The target is a thiol-disulfide isomerase and thioredoxin protein from Peptoniphilus, and the chain shown may be one domain of it: MRNLQKIESFILENKYVLLYFGTETCSVCHGLKPQVQKLLSEYPMIKEKFIWVDDISEIRGQFQLFTFPVLIMYVEGKEFFRMARFVPIVELKEKLDRIMELSN
The starting binder is an antibody Fv, a VH and a VL, each numbered sequentially along its own chain: VH: QVQLLESGGKLVKPGGSLRLSCAASGFTFSDYLMIWIRQAPGKGLEWISYIELGGGNKIYADSLMGRFTISRDNAKNSLYLQMNSLRTEDTAVYYCARFALIPAGPGNVVFLYDHWGQGTLVTVSS VL: DIVMTQSPLSLPVTPGEPASISCRSSQSVRTFLGKNLLEWYLQKPGQSPQLLIYLASNRFSGVPDRFSGSGSGTDFTLKISRVEAEDAGVYYCMQSLSNKATFGGGTKVEIK

A model of the two together, with the target as the first chain:
Amino acid sequence: MRNLQKIESFILENKYVLLYFGTETCSVCHGLKPQVQKLLSEYPMIKEKFIWVDDISEIRGQFQLFTFPVLIMYVEGKEFFRMARFVPIVELKEKLDRIMELSN
Amino acid sequence: QVQLLESGGKLVKPGGSLRLSCAASGFTFSDYLMIWIRQAPGKGLEWISYIELGGGNKIYADSLMGRFTISRDNAKNSLYLQMNSLRTEDTAVYYCARFALIPAGPGNVVFLYDHWGQGTLVTVSS
Amino acid sequence: DIVMTQSPLSLPVTPGEPASISCRSSQSVRTFLGKNLLEWYLQKPGQSPQLLIYLASNRFSGVPDRFSGSGSGTDFTLKISRVEAEDAGVYYCMQSLSNKATFGGGTKVEIK
Repeated sequence: MRNLQKIESFILENKYVLLYFGTETCSVCHGLKPQVQKLLSEYPMIKEKFIWVDDISEIRGQFQLFTFPVLIMYVEGKEFFRMARFVPIVELKEKLDRIMELSN
Repeated sequence: QVQLLESGGKLVKPGGSLRLSCAASGFTFSDYLMIWIRQAPGKGLEWISYIELGGGNKIYADSLMGRFTISRDNAKNSLYLQMNSLRTEDTAVYYCARFALIPAGPGNVVFLYDHWGQGTLVTVSS
Repeated sequence: DIVMTQSPLSLPVTPGEPASISCRSSQSVRTFLGKNLLEWYLQKPGQSPQLLIYLASNRFSGVPDRFSGSGSGTDFTLKISRVEAEDAGVYYCMQSLSNKATFGGGTKVEIK
């Protein structure tokens, strides 16, 4: 409950939010994280949070997390896109660039 | 066109085992989560299990008490349900379904059971 | 598990008349960000189920506009404004908030 409230506040209090969901046992999740971090350094306006969930976490249902990793982009509290399981960094960059274009 | 065809349902004695198959065509099977749902004769729908794209994450209904195993073979476009220690209450039509991510408007996505097979009947009786 | 309770269990309807089906969940199926993860399915006689309504109120592709869904949190309603013969069958609500989806017990709509 408190972790969900913190995540909700983070989404609502920031204009651009990228959430990264993974699990401890997901080797793809651990390998992709630093690539996402490197990309996000080019977007200082985007606030990111990396969240590791366990098998029974209610976070899975609240965010509809059925496979991992999952990246969810929020703009002004609304989900704009998500990417799951296979996350090509080039495609992620293209989606982020489109949002920055539409916002300007 | 999307097609899902279940097979393997038959009469089995209590305590027996049975493997159901679901053959998929008309879509890229490996891009979708897959679900088993069952329906006892004259009764409602019961969700049983899902399996993620690569087969690593699997969730089961508590009512199965560990007796069933979901699996998939993406090279064969096939979903499976291994049923062990069968009981009379497992008598049902078993459906496979595709679990799809559907855009639901600006900033909105939803996961839906958008296509179901025709079902295969499993009868557990002495 | 989230228990889904439907009423009525059986609903005989004269063609052209409205129908209303209730679904109640044992706990809220609304996410913190406001999505009601509630679907409605129709199973016509001899057929597999088909999706009608998603996110409590959105019609799936190809579903006639005489079908409408409403509600939030724990209380949901499916309405058919003018029932047609082809609407006969069993209607199920389903929650998808928990990792383990659950269905209501069903409401059988019969054409008189």
The structures and the binding effects described here are all computed; none has been measured.

What happens if the ring at VH position 111 gains a hydroxyl, F111Y? In the starting design, the first parent, Phe111 sits in CDR-H3 and lies against Gln64 and Phe66 of the target. The mutant is superior by the score and becomes the new parent. Tyr111 keeps its contact with Phe66 but gives up Gln64, while VH Leu101 now reaches target Arg82 and VH Val109 reaches Glu79. A likely reason is that tyrosine keeps the aromatic face for Phe66 and adds some polarity at a partly polar site.

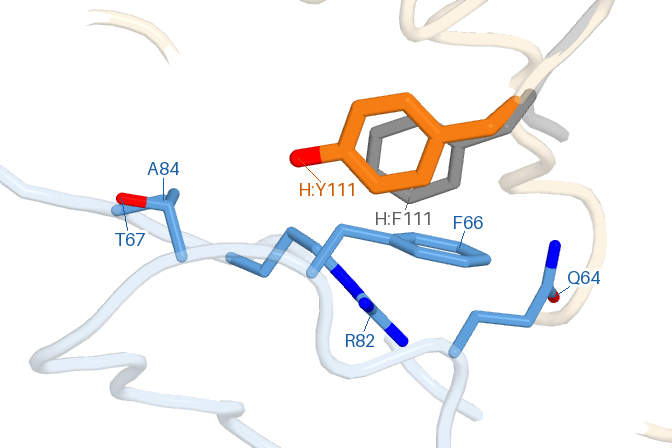
VH F111Y with target residues Gln64, Phe66, Thr67, Arg82 and Ala84; the old side chain is gray, the new one orange and the target blue. Dashes in these pictures mark polar contacts in a single prediction; a bond that most other predictions lack is treated as absent in the text.

Does one extra carbon matter at VH position 109? The change is V109I, also in CDR-H3, where Val109 touches Glu79 and Arg82 on a strand of the target. This mutant is predicted to stabilize the complex, and it replaces the parent. Ile109 now lies along Glu79, Phe80 and Phe81. The gain comes even though VH Glu52 loses its salt bridge with target Arg85, so the larger greasy side chain probably pays its way by covering more of the strand.

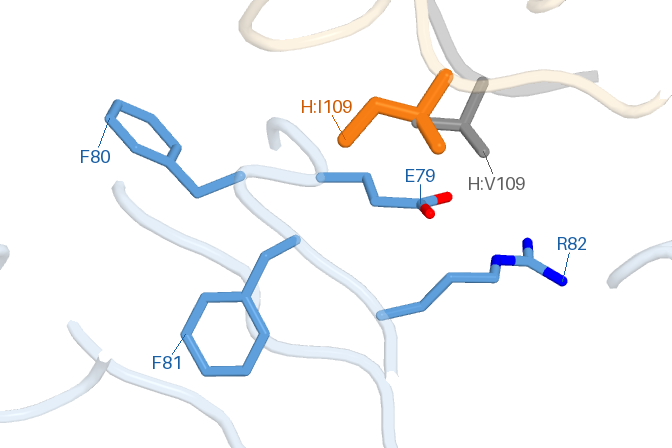
VH V109I beside target residues Glu79, Phe80, Phe81 and Arg82.

Can four positions change together? This mutant carries Y50P, F99M and Y111N in VH and L37I in VL. In the parent, Tyr50 touches Phe66 and hydrogen-bonds to its backbone, Phe99 and Tyr111 also lie on Phe66, and VL Leu37 rests on Gln64. The calculation strongly disfavors the combination, and the parent stays. Pro50 has no lasting contact with the target; Met99 and Asn111 still meet Phe66, and Ile37 still meets Gln64. VH Leu101 loses Arg82, and Ile109 loses Glu79 and Phe80. Fewer aromatic rings around Phe66 may be part of the problem, but the four changes cannot be separated.

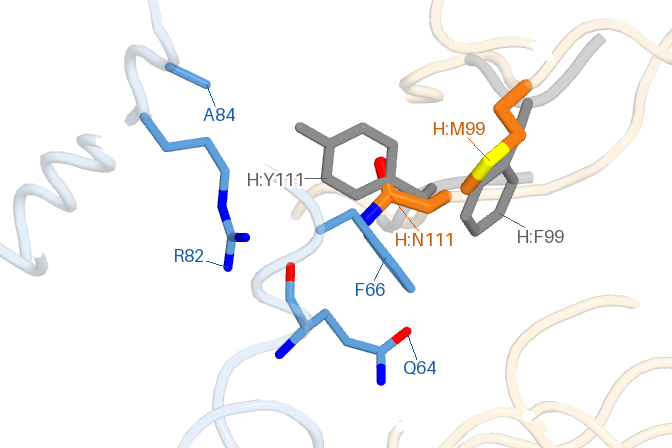
VH Y111N and F99M near target residues Gln64, Phe66, Arg82 and Ala84.

Would an aromatic ring serve better than leucine at VH position 53? The change is L53F in CDR-H2, where Leu53 lies against target Arg85. By the score, the mutant and the parent are practically level, so the parent is kept. Phe53 holds on to Arg85 and adds Thr67, yet the extra contact brings no clear predicted benefit. Either bulky nonpolar side chain seems able to cover this spot.

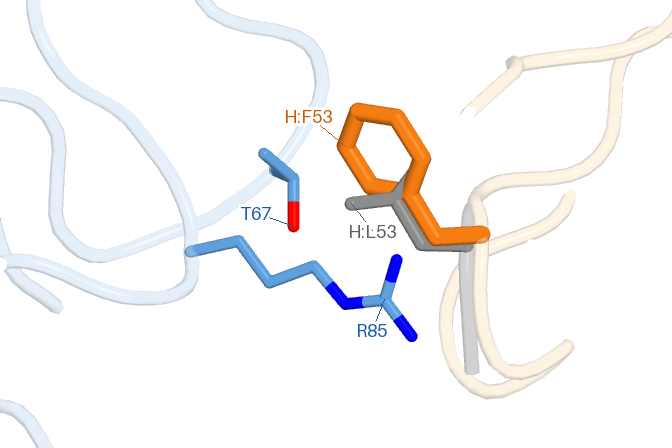
VH L53F with target residues Thr67 and Arg85.

If tyrosine suits VH position 111, what about the larger indole of Y111W? Tyr111 of the parent lies on Phe66. The mutant is predicted to destabilize the complex, and the parent remains. Trp111 still meets Phe66, and its side chain even gains a hydrogen bond to the backbone of Gln64, but VH Tyr50 loses its own hydrogen bond to the backbone of Phe66. The bigger side chain may simply be too large to fit without disturbing its neighbors.

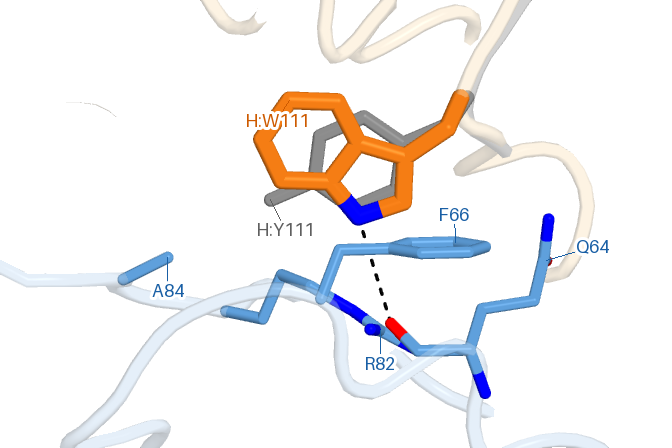
VH Y111W with target residues Gln64, Phe66, Arg82 and Ala84.

On the light chain, can a more flexible side chain stand in for leucine at position 33? The change is L33M in CDR-L1, where Leu33 nestles among Ile11, Leu12 and Tyr74 of the target. The calculation finds little to choose between mutant and parent, and the parent is retained. Met33 keeps Ile11 and Leu12, and trades Tyr74 for Glu8. Both side chains are nonpolar and similar in size, which probably explains the tie.

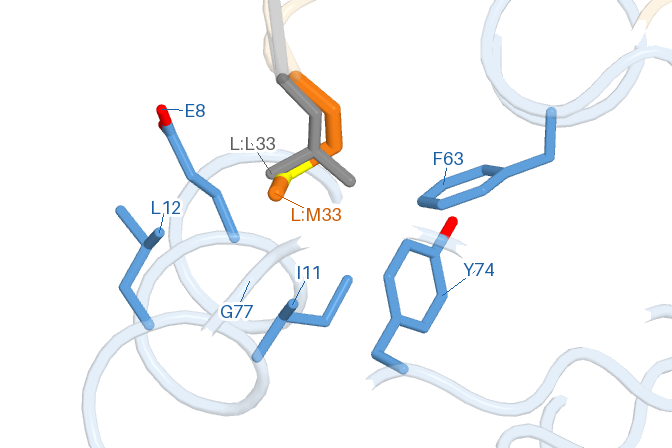
VL L33M among target residues Glu8, Ile11, Leu12, Phe63, Tyr74 and Gly77.

And if that same VL residue becomes polar, as in L33N? The starting point is again Leu33 against Ile11, Leu12 and Tyr74. This mutant is inferior by the score, so the parent is not replaced. Asn33 only grazes Tyr74 and Gly77, and nearby VL Thr31 loses Gln62 while VL Phe32 loses Leu4. A polar amide is a poor match for a greasy pocket, which is the likely reason.

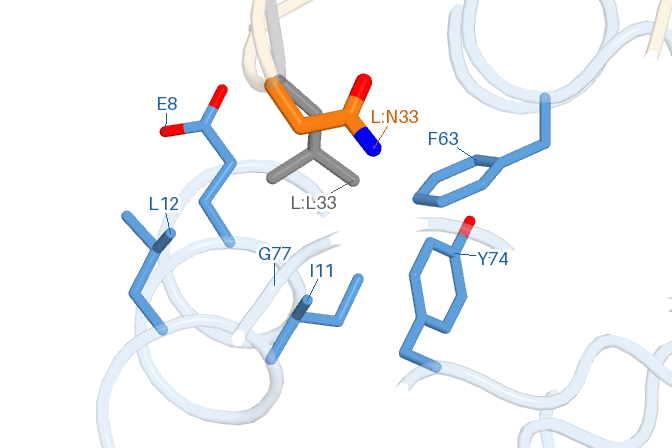
VL L33N among target residues Glu8, Ile11, Leu12, Phe63, Tyr74 and Gly77.

What if CDR-H2 is altered at three places and VL position 33 at the same time? The mutant combines Y50M, E52H and L53V in VH with L33V in VL. In the parent, Tyr50 engages Phe66 through its ring and a hydrogen bond to the backbone, Glu52 contacts and hydrogen-bonds to Thr67, Leu53 covers Arg85, and VL Leu33 fills the pocket of Ile11, Leu12 and Tyr74. The set is predicted to destabilize the complex severely, and the parent stands. The model does not place this mutant reliably, so its new contacts cannot be read, and no single change can be blamed.

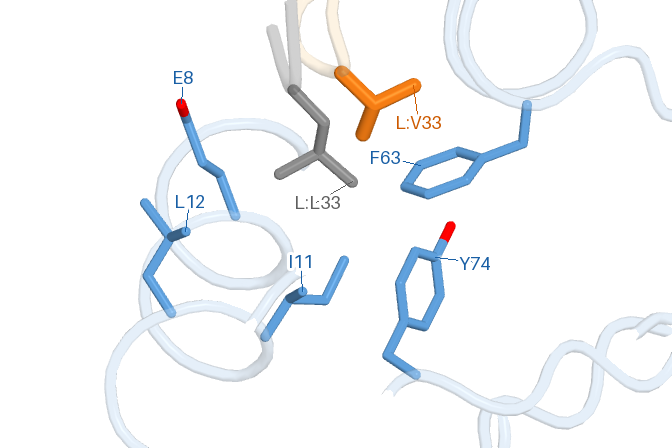
VL L33V near target residues Glu8, Ile11, Leu12, Phe63 and Tyr74.

How does the interface take another set of four, P106H and I109K in VH with F32I and L37D in VL? Pro106 touches target Phe80, and Ile109 covers Glu79, Phe80 and Phe81. VL Phe32 lies on Leu4, Glu8 and Gln62, with its backbone hydrogen-bonded to Gln62, and VL Leu37 rests on Gln64. The mutant is far inferior by the score, leaving the parent in place. Here too the modelled placement is too uncertain to interpret. Putting charges where Ile109 and Leu37 had been may hurt, but the shares of the four changes remain unknown.

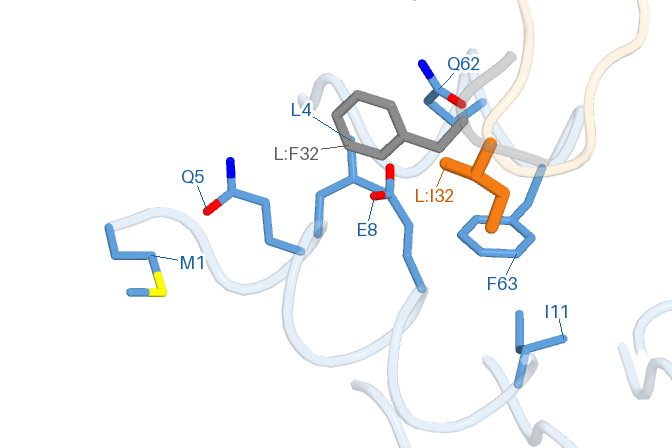
VL F32I near target residues Met1, Leu4, Gln5, Glu8, Ile11, Gln62 and Phe63.

Does a residue at the edge of the contact matter? V110G removes the side chain of VH Val110, which sits in CDR-H3 and only brushes Gln64. The change is disfavored by the calculation, and the parent carries on. Gly110 has no lasting contact with the target. So slight a loss hardly accounts for the result, and the contacts offer no fuller explanation.

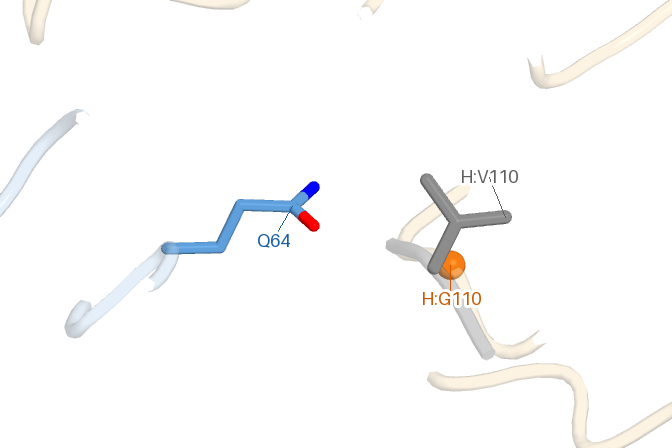
VH V110G near target residue Gln64.

What do four changes toward charged side chains do? They are E52D and G54D in VH, with F32R and S96R in VL. Glu52 of the parent contacts and hydrogen-bonds to Thr67; Gly54 and VL Ser96 have no lasting contact; VL Phe32 touches Leu4, Glu8 and Gln62. The calculation favors this mutant, which becomes the parent. Asp52 keeps touching Thr67 without the hydrogen bond. Asp54 forms a salt bridge with Arg85, and VL Arg32 forms one with Glu8 while keeping Leu4 and its backbone hydrogen bond to Gln62. VL Arg96 hydrogen-bonds to Gln64 through both backbone and side chain. Opposite charges meeting is a plausible source of the gain, though it belongs to the set as a whole.

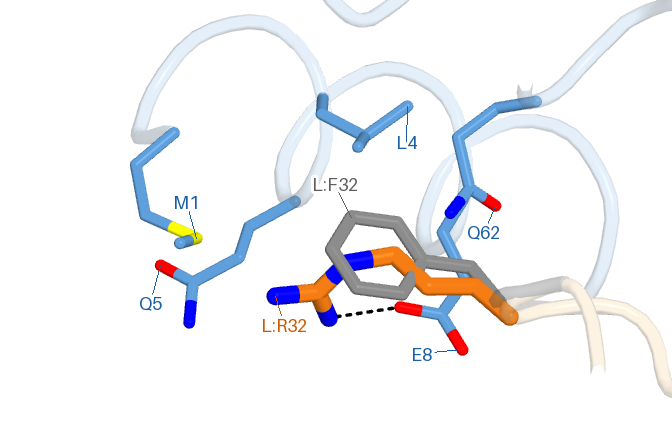
VL F32R near target residues Met1, Leu4, Gln5, Glu8 and Gln62.

Could VH position 52 be greasy instead of acidic? The change is D52L, and Asp52 of the parent lies against Thr67. The mutant is predicted to destabilize the complex, so the parent is kept. Leu52 merely skims Phe66 and Thr67, and VH Tyr50 and Asn57 both lose their hydrogen bonds to the backbone of Phe66. Losing the negative charge at a polar site near Arg85 is a likely cause.

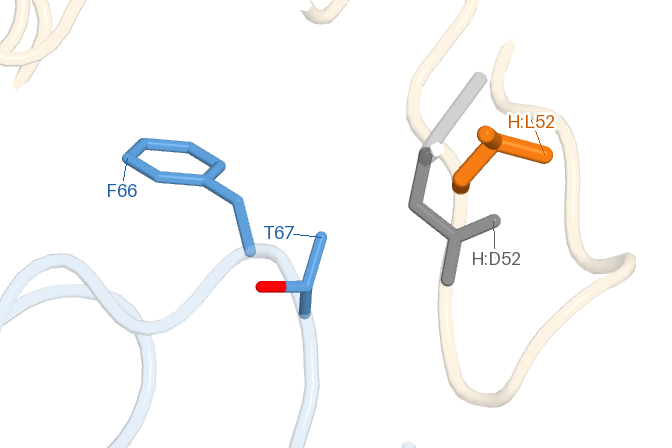
VH D52L with target residues Phe66 and Thr67.

Is an aromatic ring needed at VH position 111, or will a small nonpolar side chain do? Y111V tests this where Tyr111 lies on Phe66. By the score, the mutant is inferior by a wide margin, and the parent holds. Val111 still touches Phe66, and VH Asn57 gains a hydrogen bond to Arg60 while VH Leu101 shifts from Arg82 to Phe66. However, VH Pro106 loses Phe80 and VH Ile109 loses Glu79. Valine has neither the size nor the aromatic face of tyrosine, which probably leaves the loop poorly supported.

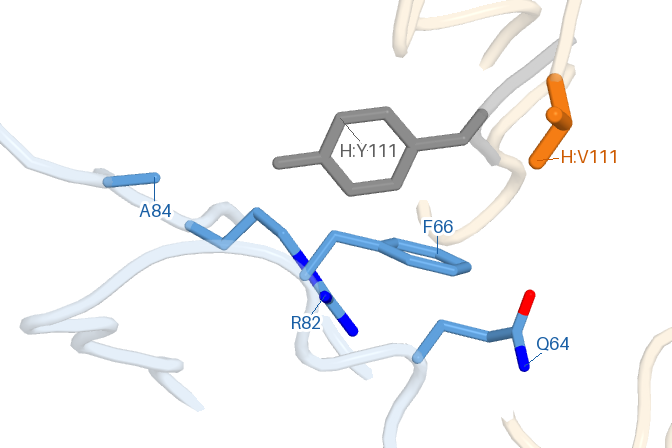
VH Y111V with target residues Gln64, Phe66, Arg82 and Ala84.

Is the lysine at VL position 35 worth its charge? K35M replaces a residue of CDR-L1 that forms a salt bridge with Glu79 but also sits near the like charge of Arg82. The predicted effect is close to nil, and the parent is not replaced. Met35 lightly touches Gln64. The backbones of VH Ile109 and Tyr111 gain hydrogen bonds to Gln64, while VL Arg96 loses both of its own. Losing the attraction to Glu79 may be balanced by losing the repulsion from Arg82.

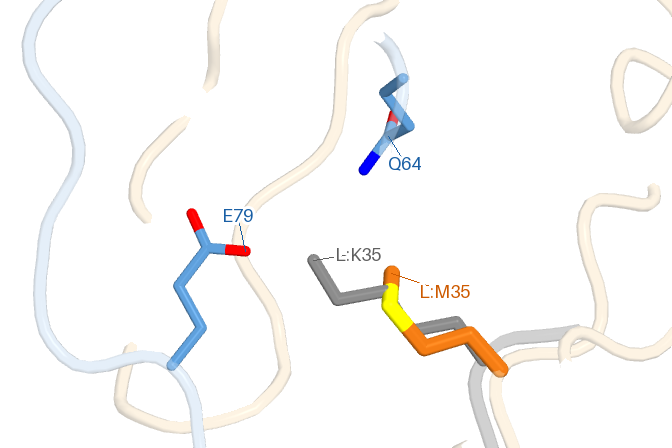
VL K35M with target residues Gln64 and Glu79.

Taken alone, what does Y50M do in VH? Tyr50 touches Phe66 and its side chain hydrogen-bonds to the backbone there. The calculation rates mutant and parent about equal, and the parent stays. Met50 loses the hydrogen bond but still covers Phe66, so nonpolar contact is probably the larger part of this residue's work.

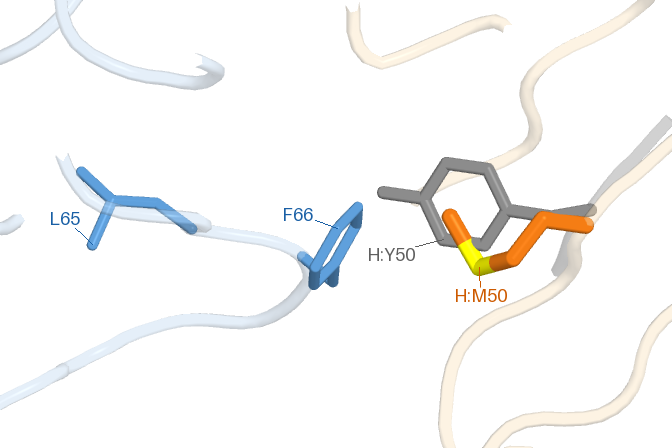
VH Y50M with target residues Leu65 and Phe66.

What if VH position 52 keeps its size and polarity but loses its charge, as in D52N? Asp52 again starts out against Thr67. This change is strongly disfavored by the calculation, and the parent remains. Asn52 just grazes Phe66, the salt bridge from VH Asp54 to Arg85 disappears, and VH Asn57 loses its hydrogen bond to the Phe66 backbone. Since asparagine is so close to aspartate in size, the missing negative charge is the likeliest reason.

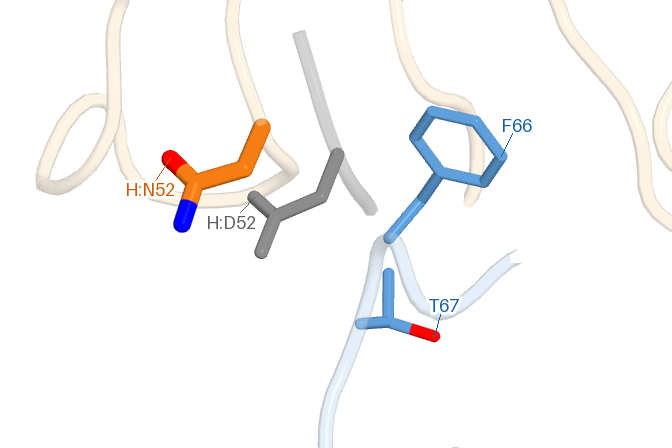
VH D52N with target residues Phe66 and Thr67.

Which design comes out best? It is the parent that still stands, carrying F111Y, V109I, E52D and G54D in VH with F32R and S96R in VL, and it is predicted to be far better than the starting design: VH: QVQLLESGGKLVKPGGSLRLSCAASGFTFSDYLMIWIRQAPGKGLEWISYIDLDGGNKIYADSLMGRFTISRDNAKNSLYLQMNSLRTEDTAVYYCARFALIPAGPGNIVYLYDHWGQGTLVTVSS VL: DIVMTQSPLSLPVTPGEPASISCRSSQSVRTRLGKNLLEWYLQKPGQSPQLLIYLASNRFSGVPDRFSGSGSGTDFTLKISRVEAEDAGVYYCMQRLSNKATFGGGTKVEIK

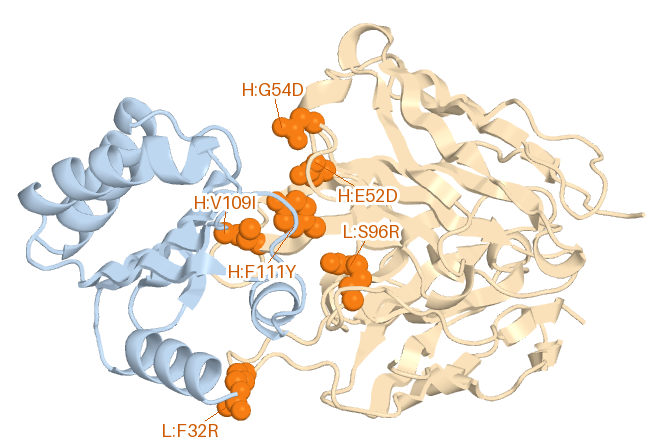
The whole final complex, with the target pale blue, the binder pale orange and the side chains that differ from the start as orange spheres.

What, then, does this target want from a binder? The predictions favor a nonpolar, largely aromatic cluster from VH around Phe66. Tyrosine is the best choice tried at position 111, where tryptophan and valine both lose ground; position 50 accepts tyrosine or methionine. At VH 109, isoleucine against the strand from Glu79 to Phe81 is preferred to valine. At VL 33, the pocket of Ile11, Leu12 and Tyr74 calls for leucine or methionine, not asparagine.

Charge matters around this core. VH 52 favors an acid, since both leucine and asparagine do worse than aspartate. An acid at VH 54 facing Arg85, and arginines at VL 32 facing Glu8 and VL 96 facing Gln64, look promising, but they were tried only together. The lysine at VL 35 seems dispensable. What the predictions advise against is shrinking the ring at VH 111, removing the acid at VH 52 or putting a polar group into the VL 33 pocket. Proline at VH 50 and charges at VH 109 or VL 37 are also suspect, though they appeared only in mixed sets.